# Fitting an antibody Fv to a MoaD/ThiS family protein

How do you hold on to a surface that offers so few side chains to grip? This site, on a MoaD/ThiS family protein from a Chloroflexota bacterium, combined short helical stretches with a glycine-rich loop and some neighboring strand. Its glycines exposed bare backbone, its proline and aliphatic residues offered small greasy patches, and its arginines carried charges that are costly to bury without a partner.

Target sequence: MAGSRQRGPMSGNLTVFVPIGMRPLTGGLRTVSASGATISQVIDDLESRYPGFHMSLVEEGRLKSSLTIAVNSVEQPLGLLARVPKGAEIHIIQAMAGGKC

Starting Fv: VH: QVQLQQPGAELVRPGASVKLSCKASGYTFTDHFMNWFKQRPDQGLEWIGRIYPGNGVAHYNQKFKDKAILTVDRSSSTAYMQLSSLTSEDSAVYYCTRAIDVYSSTDVFDYWGQGTSVTVSS VL: DVVMTQTPLSLPVSLGDQASISCRSSQTLLDTDGDNALHWYLQKPGQSPKLLIYKASNLDSGVPDRFSGSGSGTDFTLKISRVEAEDLGVYFCSQDAHDDITFGGGTKLEIK

Predicted starting complex, target first:
């Protein structure tokens, strides 16, 4: 394996569930793999492979107020600072266009 | 009037590469995935992959990961598919088609190019 | 891989006949929204495919009401109540309930 794909604790075994509003960024994938020890690091990893994720998720250095992040089905009020255990499933929950119906 | 323009035919030799074009007009290029299909009479329609023109990220059918490369040129509203290491199995009609909306949960293909007939002959 | 199986492979008809085409998938096509991600296309000779029905039962704009679609999960049917000459060609079902898109092998509707 090339050295760039096998790294220490940040090597990606995380699963990120992509909301429909961000589906174009992944070329239409509903789930993608990622790495990172915090949500901020996970977003940086996603951005490096799927341009546009950071702008979709982050506003003024904070997670957008319209978003909820869940790690292993537990909502994370710390947002970008939330820690992510190895092998976690991350759900990004976004309000639908025009708000909730 | 949505249009997807493809060249009609390409004659290529085995082992070569070919780059097929699909010029879009009549709609906002970045609002729709561009998809590519291969059609042979005995194989039906095979999905090759899709690309989001907004950021150039593609997702491929596993069968075609080592065969096809999808790209876009946003300034000319043109999608491209490069096919490499051509064999007689690559002789087919190749279509580009757009999905109805990048934010739809469903990929429905409402406009298709007329197809490029690729013939690989030695 | 989702396998889409269409039957019959060829369907000879007389004009005015009713026609029925089956599409079966190896996996459920219900998506997380409860919609069947199953669509029908017609390809006439020398032409590219054209959308007829999306999400199992919804007719695309301009498609005559003699076409209908039904089914759920893994079994789907397209029906034509009275076949006309412009209906002849190859019918394909497709799915996008999963990351990859697959088409059925096609059903050729042709004159007896």
């Amino acid at each position: 394996m090339a050295g760039s794909r096998q790294r220490g604790p940040m090597s990606g075994n995380l699963t990120v569930f992509v909301p429909i509003g961000m589906r174009p960024l992944t070329g239409g994938l509903r789930t993608v793999s990622a790495s990172g020890a915090t949500i901020s690091q996970v977003i940086d990893d996603l951005e490096s492979r799927y341009p546009g994720f950071h702008m979709s998720l982050v506003e003024e250095g904070r997670l957008k107020s319209s978003l909820t992040i869940a790690v292993n089905s537990v909502e994370q009020p710390l947002g970008l600072l939330a820690r992510v255990p190895k092998g976690a499933e991350i759900h990004i929950i976004q309000a639908m266009a025009g708000g909730k119906c | 009037q949505v249009q997807l323009q493809q060249p009609g035919a390409e004659l290529v030799r085995p082992g070569a590469s070919v780059k097929l074009s699909c010029k879009a007009s009549g709609y906002t290029f970045t609002d729709h995935f561009m998809n590519w299909f291969k059609q042979r009479p005995d194989q039906g329609l095979e999905w090759i992959g899709r690309i989001y023109p907004g950021n150039g990220v593609a997702h491929y059918n596993q069968k075609f990961k080592d065969k096809a490369i999808l790209t876009v040129d946003r300034s000319s509203s043109t999608a491209y598919m490069q096919l490499s290491s051509l064999t007689s199995e690559d002789s087919a009609v190749y279509y580009c088609t757009r999905a109805i909306d990048v934010y739809s949960s469903t990929d429905v293909f409402d406009y298709w190019g007329q197809g490029t007939s690729v013939t690989v002959s030695s | 891989d989702v396998v889409m199986t269409q039957t019959p492979l060829s369907l000879p008809v007389s004009l005015g006949d009713q026609a029925s085409i089956s599409c079966r998938s190896s996996q459920t096509l219900l998506d997380t929204d409860g919609d069947n991600a199953l669509h029908w296309y017609l390809q006439k000779p020398g032409q590219s495919p054209k959308l007829l029905i999306y999400k199992a039962s919804n007719l695309d704009s301009g498609v005559p009401d003699r076409f209908s679609g039904s089914g759920s999960g893994t079994d789907f049917t397209l029906k034509i109540s009275r076949v006309e000459a412009e209906d002849l060609g190859v019918y394909f079902c497709s799915q996008d309930a999963h990351d990859d898109i697959t088409f059925g092998g096609g059903t050729k509707l042709e004159i007896k």

All structures and changes in binding here were computed, and none was checked by measurement. Numbering runs sequentially along each chain rather than following an antibody scheme. Binder residues are labelled VH or VL, and the baseline is the best design going into each round.

In the starting model, VH F33, Y52, V102 and Y103 gathered around target P24. VH D107 formed a salt bridge with target R23, and VL D99 with target R30.

## Round 1

Under VH Y103L + VH T106W + VL H98W, predicted binding was worse. VH Y103 had packed against target G21 and P24, while the other two positions only grazed the target's arginines. The variant could not be placed confidently, so losing a flat ring and adding bulk were both just possible causes.

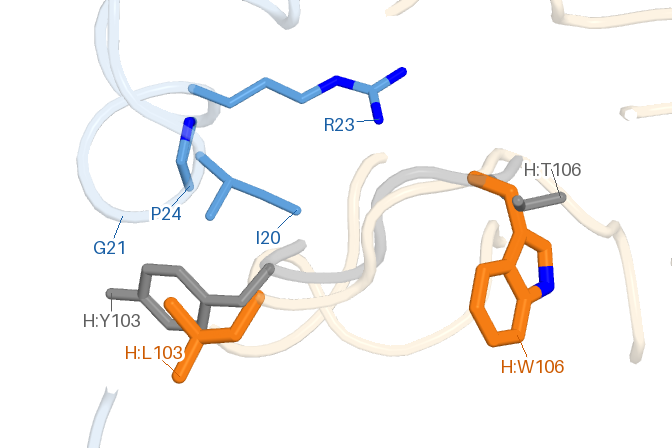
VH Y103L + T106W overlaid on the baseline pose near target I20, G21, R23 and P24, with old side chains gray, new ones orange and target residues blue. Each close-up shows one of several predicted models, with close polar atoms joined by dashes; the text follows the consensus of the predictions, so the two can differ.

## Round 2

Modelled binding after VH R50E + S105E + D107Y was far weaker. VH R50 had sat near the like charge of target R23, but it also hydrogen-bonded to the target G27 backbone, which glutamate cannot do as a donor. VH S105 had made only glancing contact, and VH D107 had paired with target R23. No reliable pose emerged to separate these effects.

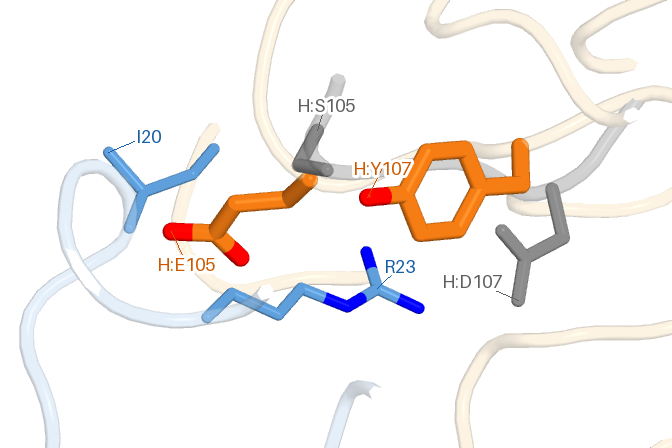
VH S105E + D107Y overlaid on the baseline pose beside target I20 and R23.

## Round 3

The VH R50K + V102I change was predicted to hurt, and the pose became uncertain. Lysine kept the charge but lacked the flat guanidinium that may have suited target G27 and G28. Isoleucine also enlarged a side chain touching target P24, so neither mutation was isolated.

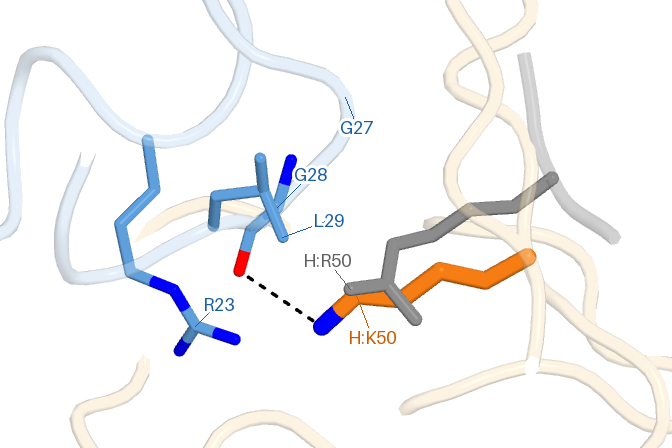
VH R50K with target R23, G27, G28 and L29.

## Round 4

With VH D101N + V102I + D107Y, the binder was expected to grip far worse. VH D101 had no steady contact, VH V102 lay on target P24, and VH D107 bridged to target R23. Removing two acids from CDR-H3 might have mattered beside this basic site, but there was no dependable model to check.

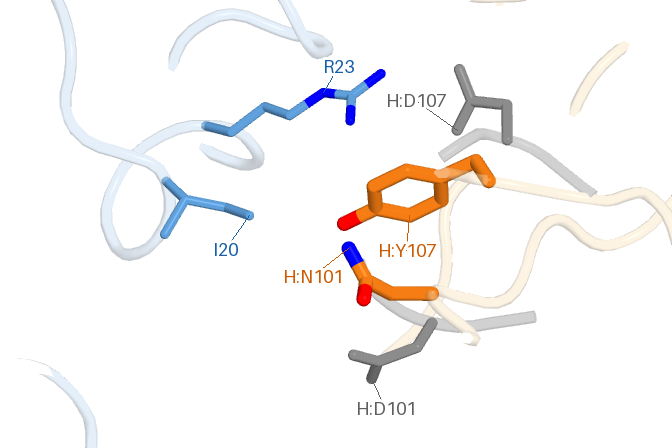
VH D107Y + D101N overlaid on the baseline pose near target I20 and R23.

## Round 5

The computed outcome for VH F33Y + VH S105T + VL D99Q was a large loss, with no convincing pose. VH F33 had covered target P24, G27 and G28, perhaps leaving little room for a hydroxyl. VH S105 had been marginal, whereas glutamine at VL 99 gave up the charge pairing with target R30.

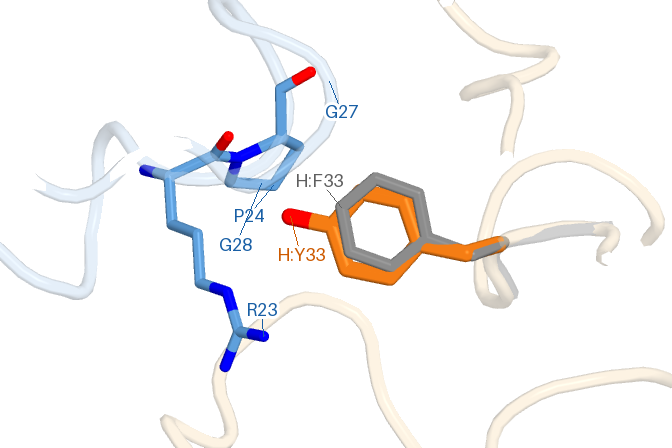
VH F33Y overlaid on the baseline pose by target R23, P24, G27 and G28.

## Round 6

Under VH V102I + VH Y103D + VL A97G, modelled binding was worse. Both VH positions had touched target P24, while VL A97 only brushed target R30. The new arrangement was unresolved, but replacing a ring with a carboxylate at a nonpolar patch was a plausible cost.

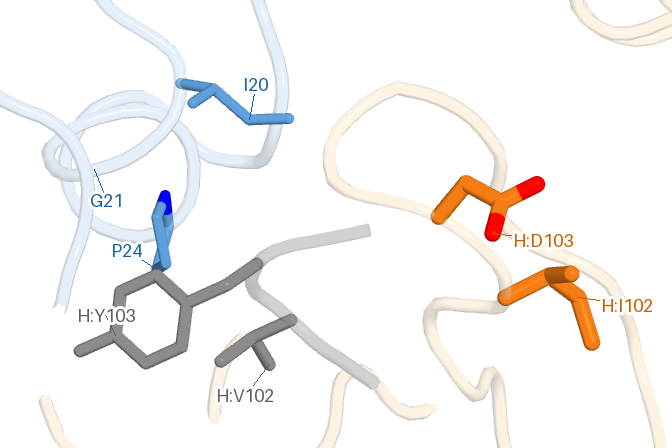
VH Y103D + V102I overlaid on the baseline pose near target I20, G21 and P24.

## Round 7

Predicted binding after VH V57F + VL D99V was much weaker, and no trustworthy complex resulted. Phenylalanine may have crowded target T26 and Y50, where valine had rested. As in round 5, VL D99 also lost the charge that had engaged target R30.

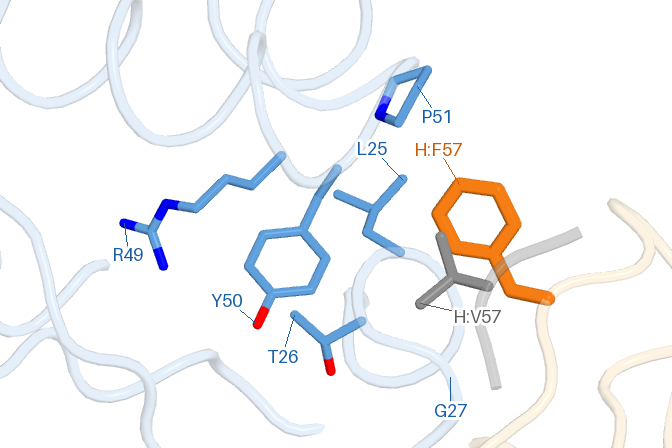
VH V57F among target L25, T26, G27, Y50 and P51.

## Round 8

The VH Y52E + Y103K + D107S change hurt badly in the prediction. The tyrosines had flanked target P24, and both became charged residues, while serine removed the salt bridge to target R23. Aromatic rings stack well on proline, so losing them probably contributed, although the variant's placement was unreliable.

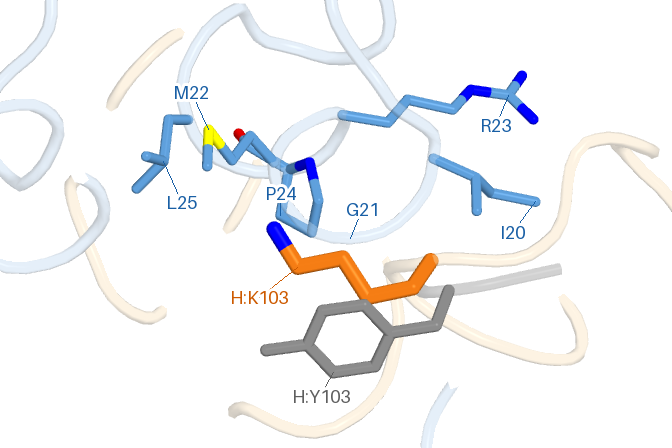
VH Y103K overlaid on the baseline pose near target I20, G21, R23 and P24.

## Round 9

With VH V57Y + Y103D, the binder gripped worse computationally and had no well-defined pose. This repeated two features of earlier losses: a ring where valine had met target T26 and Y50, and an acid where tyrosine had met target G21 and P24. Either could have been responsible.

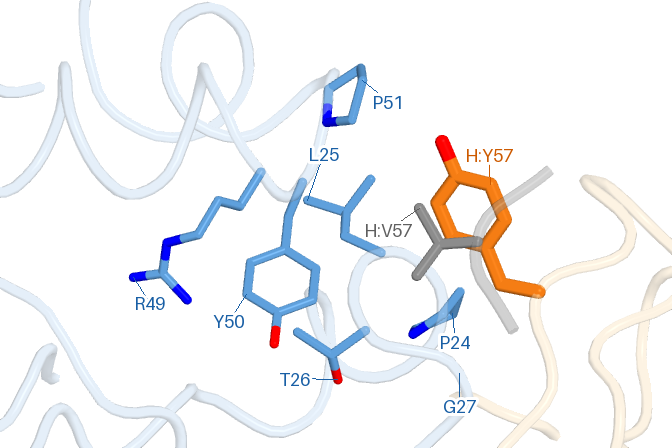
VH V57Y near target T26, G27, Y50 and P51.

## Round 10

The predicted outcome for VH A58T + D107Y was a gain, and this became the baseline. VH Y107 traded the salt bridge with target R23 for packing on target I20 and a hydrogen bond to its backbone. VH T58 only skimmed target G27. Nearby, VH F33 gained contact with target R23, VH Y52 left target L25, and VH N55 moved its hydrogen bonding from the target L25 and P51 backbones to that of P24.

That salt bridge was evidently dispensable. VH D107Y had also featured in rounds 2 and 4, so those losses probably depended on the accompanying mutations.

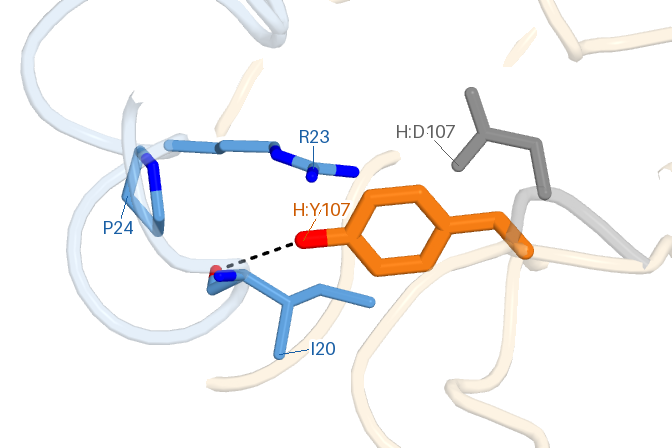
VH D107Y beside target I20, R23 and P24, with the old binder overlaid on the new pose.

## Round 11

Under VH V102I + VL T32V + VL N36I, computed binding was far better, and all three mutations were kept. VH V102 no longer had a steady contact in the baseline, and the longer isoleucine reached target P24. VL V32 packed on target F17 and R30, where threonine had hardly touched F17, so a methyl plausibly suited this spot better than a hydroxyl. VL I36 made no steady contact.

VL D31 also gained a salt bridge with target R30, and VH Y107 hydrogen-bonded to the target G28 backbone as VH R50 let go of it. No single mutation could be credited, especially as VH V102I had appeared in three losing combinations.

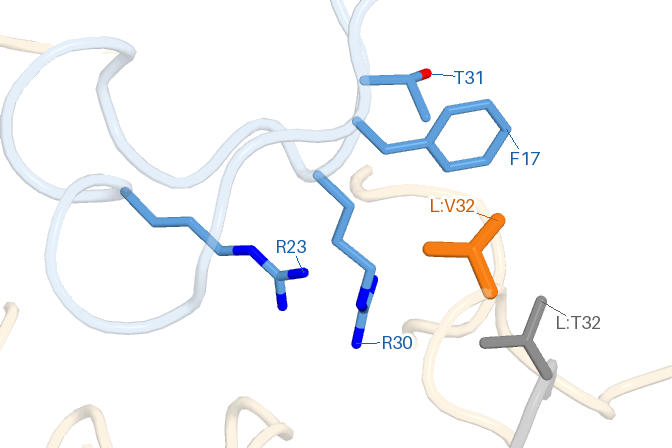
VL T32V with target F17, R23, R30 and T31, the old binder overlaid on the new pose.

## Round 12

Expected binding after VH D101N + VH Y103W + VL D60Y was weaker. Tyrosine at VH 103 had packed on target I20 and G21, whereas tryptophan here kept only G21. The other two positions made no steady contact before or after, so any effect they had was presumably indirect.

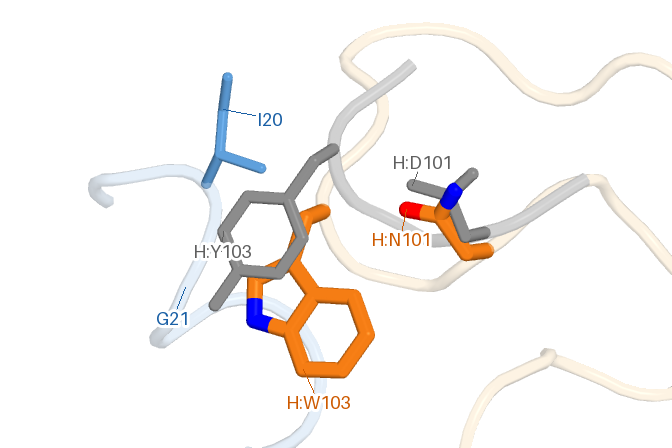
VH Y103W + D101N near target I20 and G21, with the old binder overlaid on the new pose.

## Round 13

The VH F33L + VH Y52D + VL A97M change was predicted to hurt a lot, leaving the pose in doubt. It removed both the ring over target P24, G27 and G28 and its neighbor on P24, probably stripping the proline of much of its cover. Methionine added bulk where alanine had just grazed target R30.

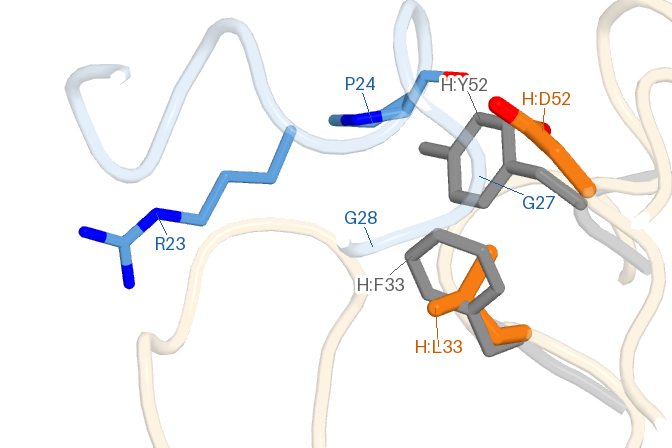
VH F33L + Y52D overlaid on the baseline pose around target R23, P24, G27 and G28.

## Round 14

With VH V57I + VH Y107P + VL D33N, the modelled grip was far worse, and docking was uncertain. VH V57 had been peripheral by this stage. The likelier costs were the hydrogen bond and packing between VH Y107 and target G28, and the charge pairing of VL D33 with target R23 and R30. Proline may also have distorted CDR-H3.

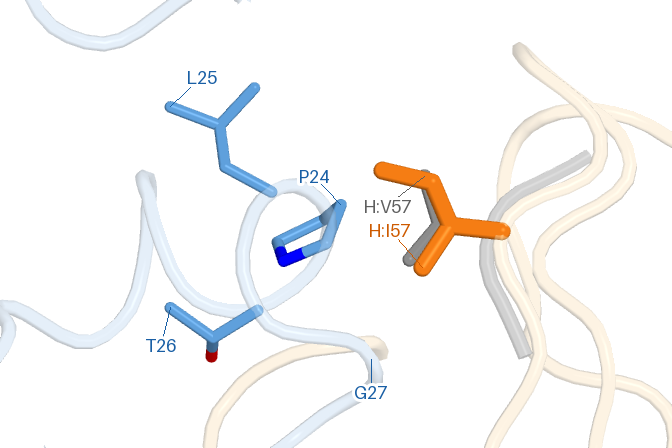
VH V57I overlaid on the baseline pose beside target P24, L25, T26 and G27.

## Round 15

The computed outcome for VH Y52R + Y103Q was a heavy loss, without a credible pose. Flexible polar side chains replaced the rings on target P24 and on target I20 and G21. As in round 8, these largely nonpolar patches seemed to prefer aromatic cover.

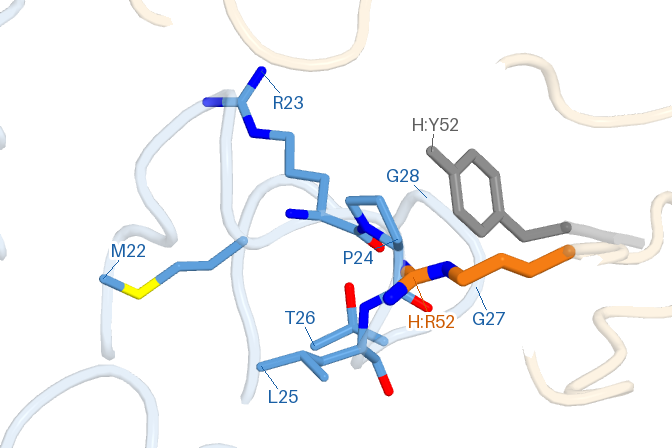
VH Y52R overlaid on the baseline pose near target R23, P24, L25 and G27.

## Round 16

Under VH F33W + Y107S, predicted binding was much worse, and the complex could not be modelled with confidence. Tryptophan may have been too large for the space over target P24, G27 and G28. Serine kept a hydroxyl but probably lacked tyrosine's reach to the target G28 backbone.

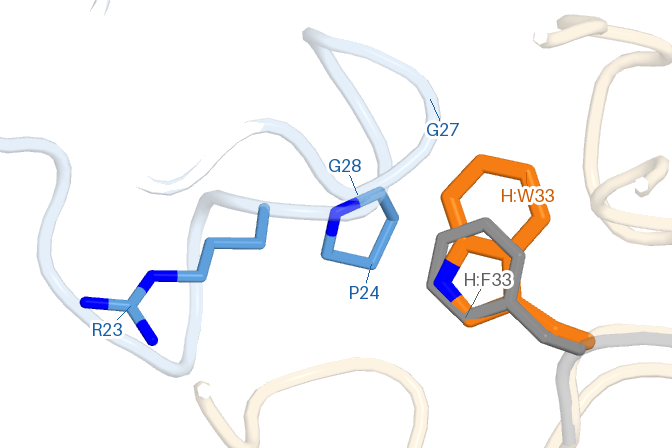
VH F33W overlaid on the baseline pose by target R23, P24, G27 and G28.

## Round 17

Modelled binding after VH Y103W + VH F109L + VL D60Y was stronger, giving a new baseline. VH W103 packed on both target I20 and G21, as tyrosine had, and VH Y107 added packing on target R30. Neither VH L109 nor VL Y60 contacted the target steadily.

Round 12 had differed only in carrying VH D101N instead of VH F109L. Keeping that acid or introducing the leucine may have helped seat CDR-H3, but direct contacts did not settle which.

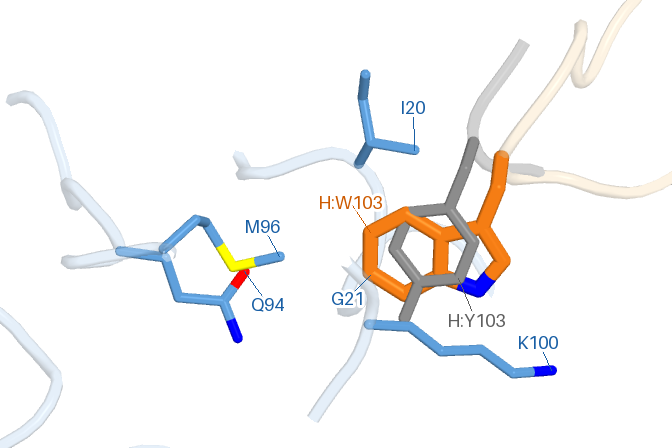
VH Y103W with target I20, G21, Q94, M96 and K100.

## Round 18

The VH I102V + W103D change was computed to hurt severely. Both positions lost their steady contacts, giving up their packing on target I20, G21 and P24. VH Y107 moved from target G28 and R30 to I20, which VH D101 now also touched. The larger nonpolar pair had apparently anchored the loop.

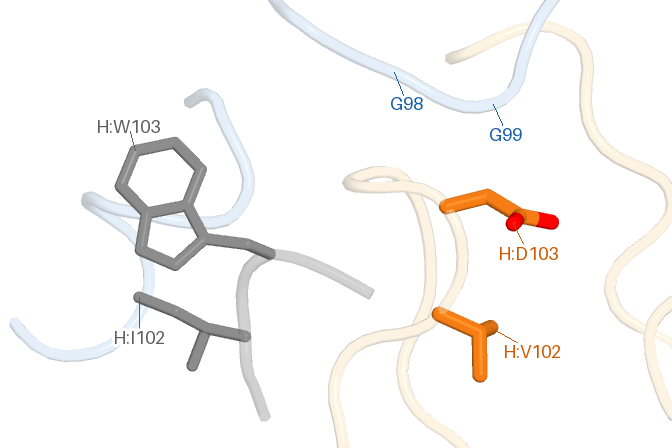
VH W103D + I102V with target G98 and G99, the old binder overlaid on the new pose.

## What this target wants

The best design came from round 17 and carried VH A58T + V102I + Y103W + D107Y + F109L with VL T32V + N36I + D60Y. Its predicted binding was far better than the starting Fv's, with a confidently modelled interface.

Final Fv: VH: QVQLQQPGAELVRPGASVKLSCKASGYTFTDHFMNWFKQRPDQGLEWIGRIYPGNGVTHYNQKFKDKAILTVDRSSSTAYMQLSSLTSEDSAVYYCTRAIDIWSSTYVLDYWGQGTSVTVSS VL: DVVMTQTPLSLPVSLGDQASISCRSSQTLLDVDGDIALHWYLQKPGQSPKLLIYKASNLYSGVPDRFSGSGSGTDFTLKISRVEAEDLGVYFCSQDAHDDITFGGGTKLEIK

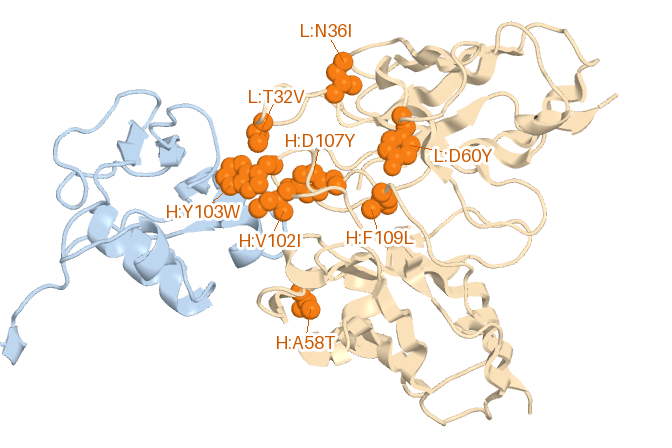
The final complex, with the target pale blue, the binder pale orange and side chains that differ from the start as orange spheres.

The predictions favored nonpolar cover on target I20, G21 and P24: phenylalanine at VH 33, tyrosine at VH 52, isoleucine at VH 102 and a large aromatic at VH 103. They favored hydrogen bonds to exposed backbone, with VH N55 at target P24, VH R50 at G27 and VH Y107 at G28, while VH H59 packed on target G27 and L29. The charged edge suited light-chain acids, with VL D31, D33, D96 and D99 around target R30 and VL D33 also reaching target R23. Beside them, the small hydrophobic VL V32 met target F17.

The predictions disfavored polar or charged replacements at VH 52 and 103, any tested substitute for VH F33 or R50, larger residues at VH 57, serine or proline at VH 107, and neutralizing VL D33 or D99. Since mutations always came in groups, these were patterns across combinations rather than proven effects of single residues.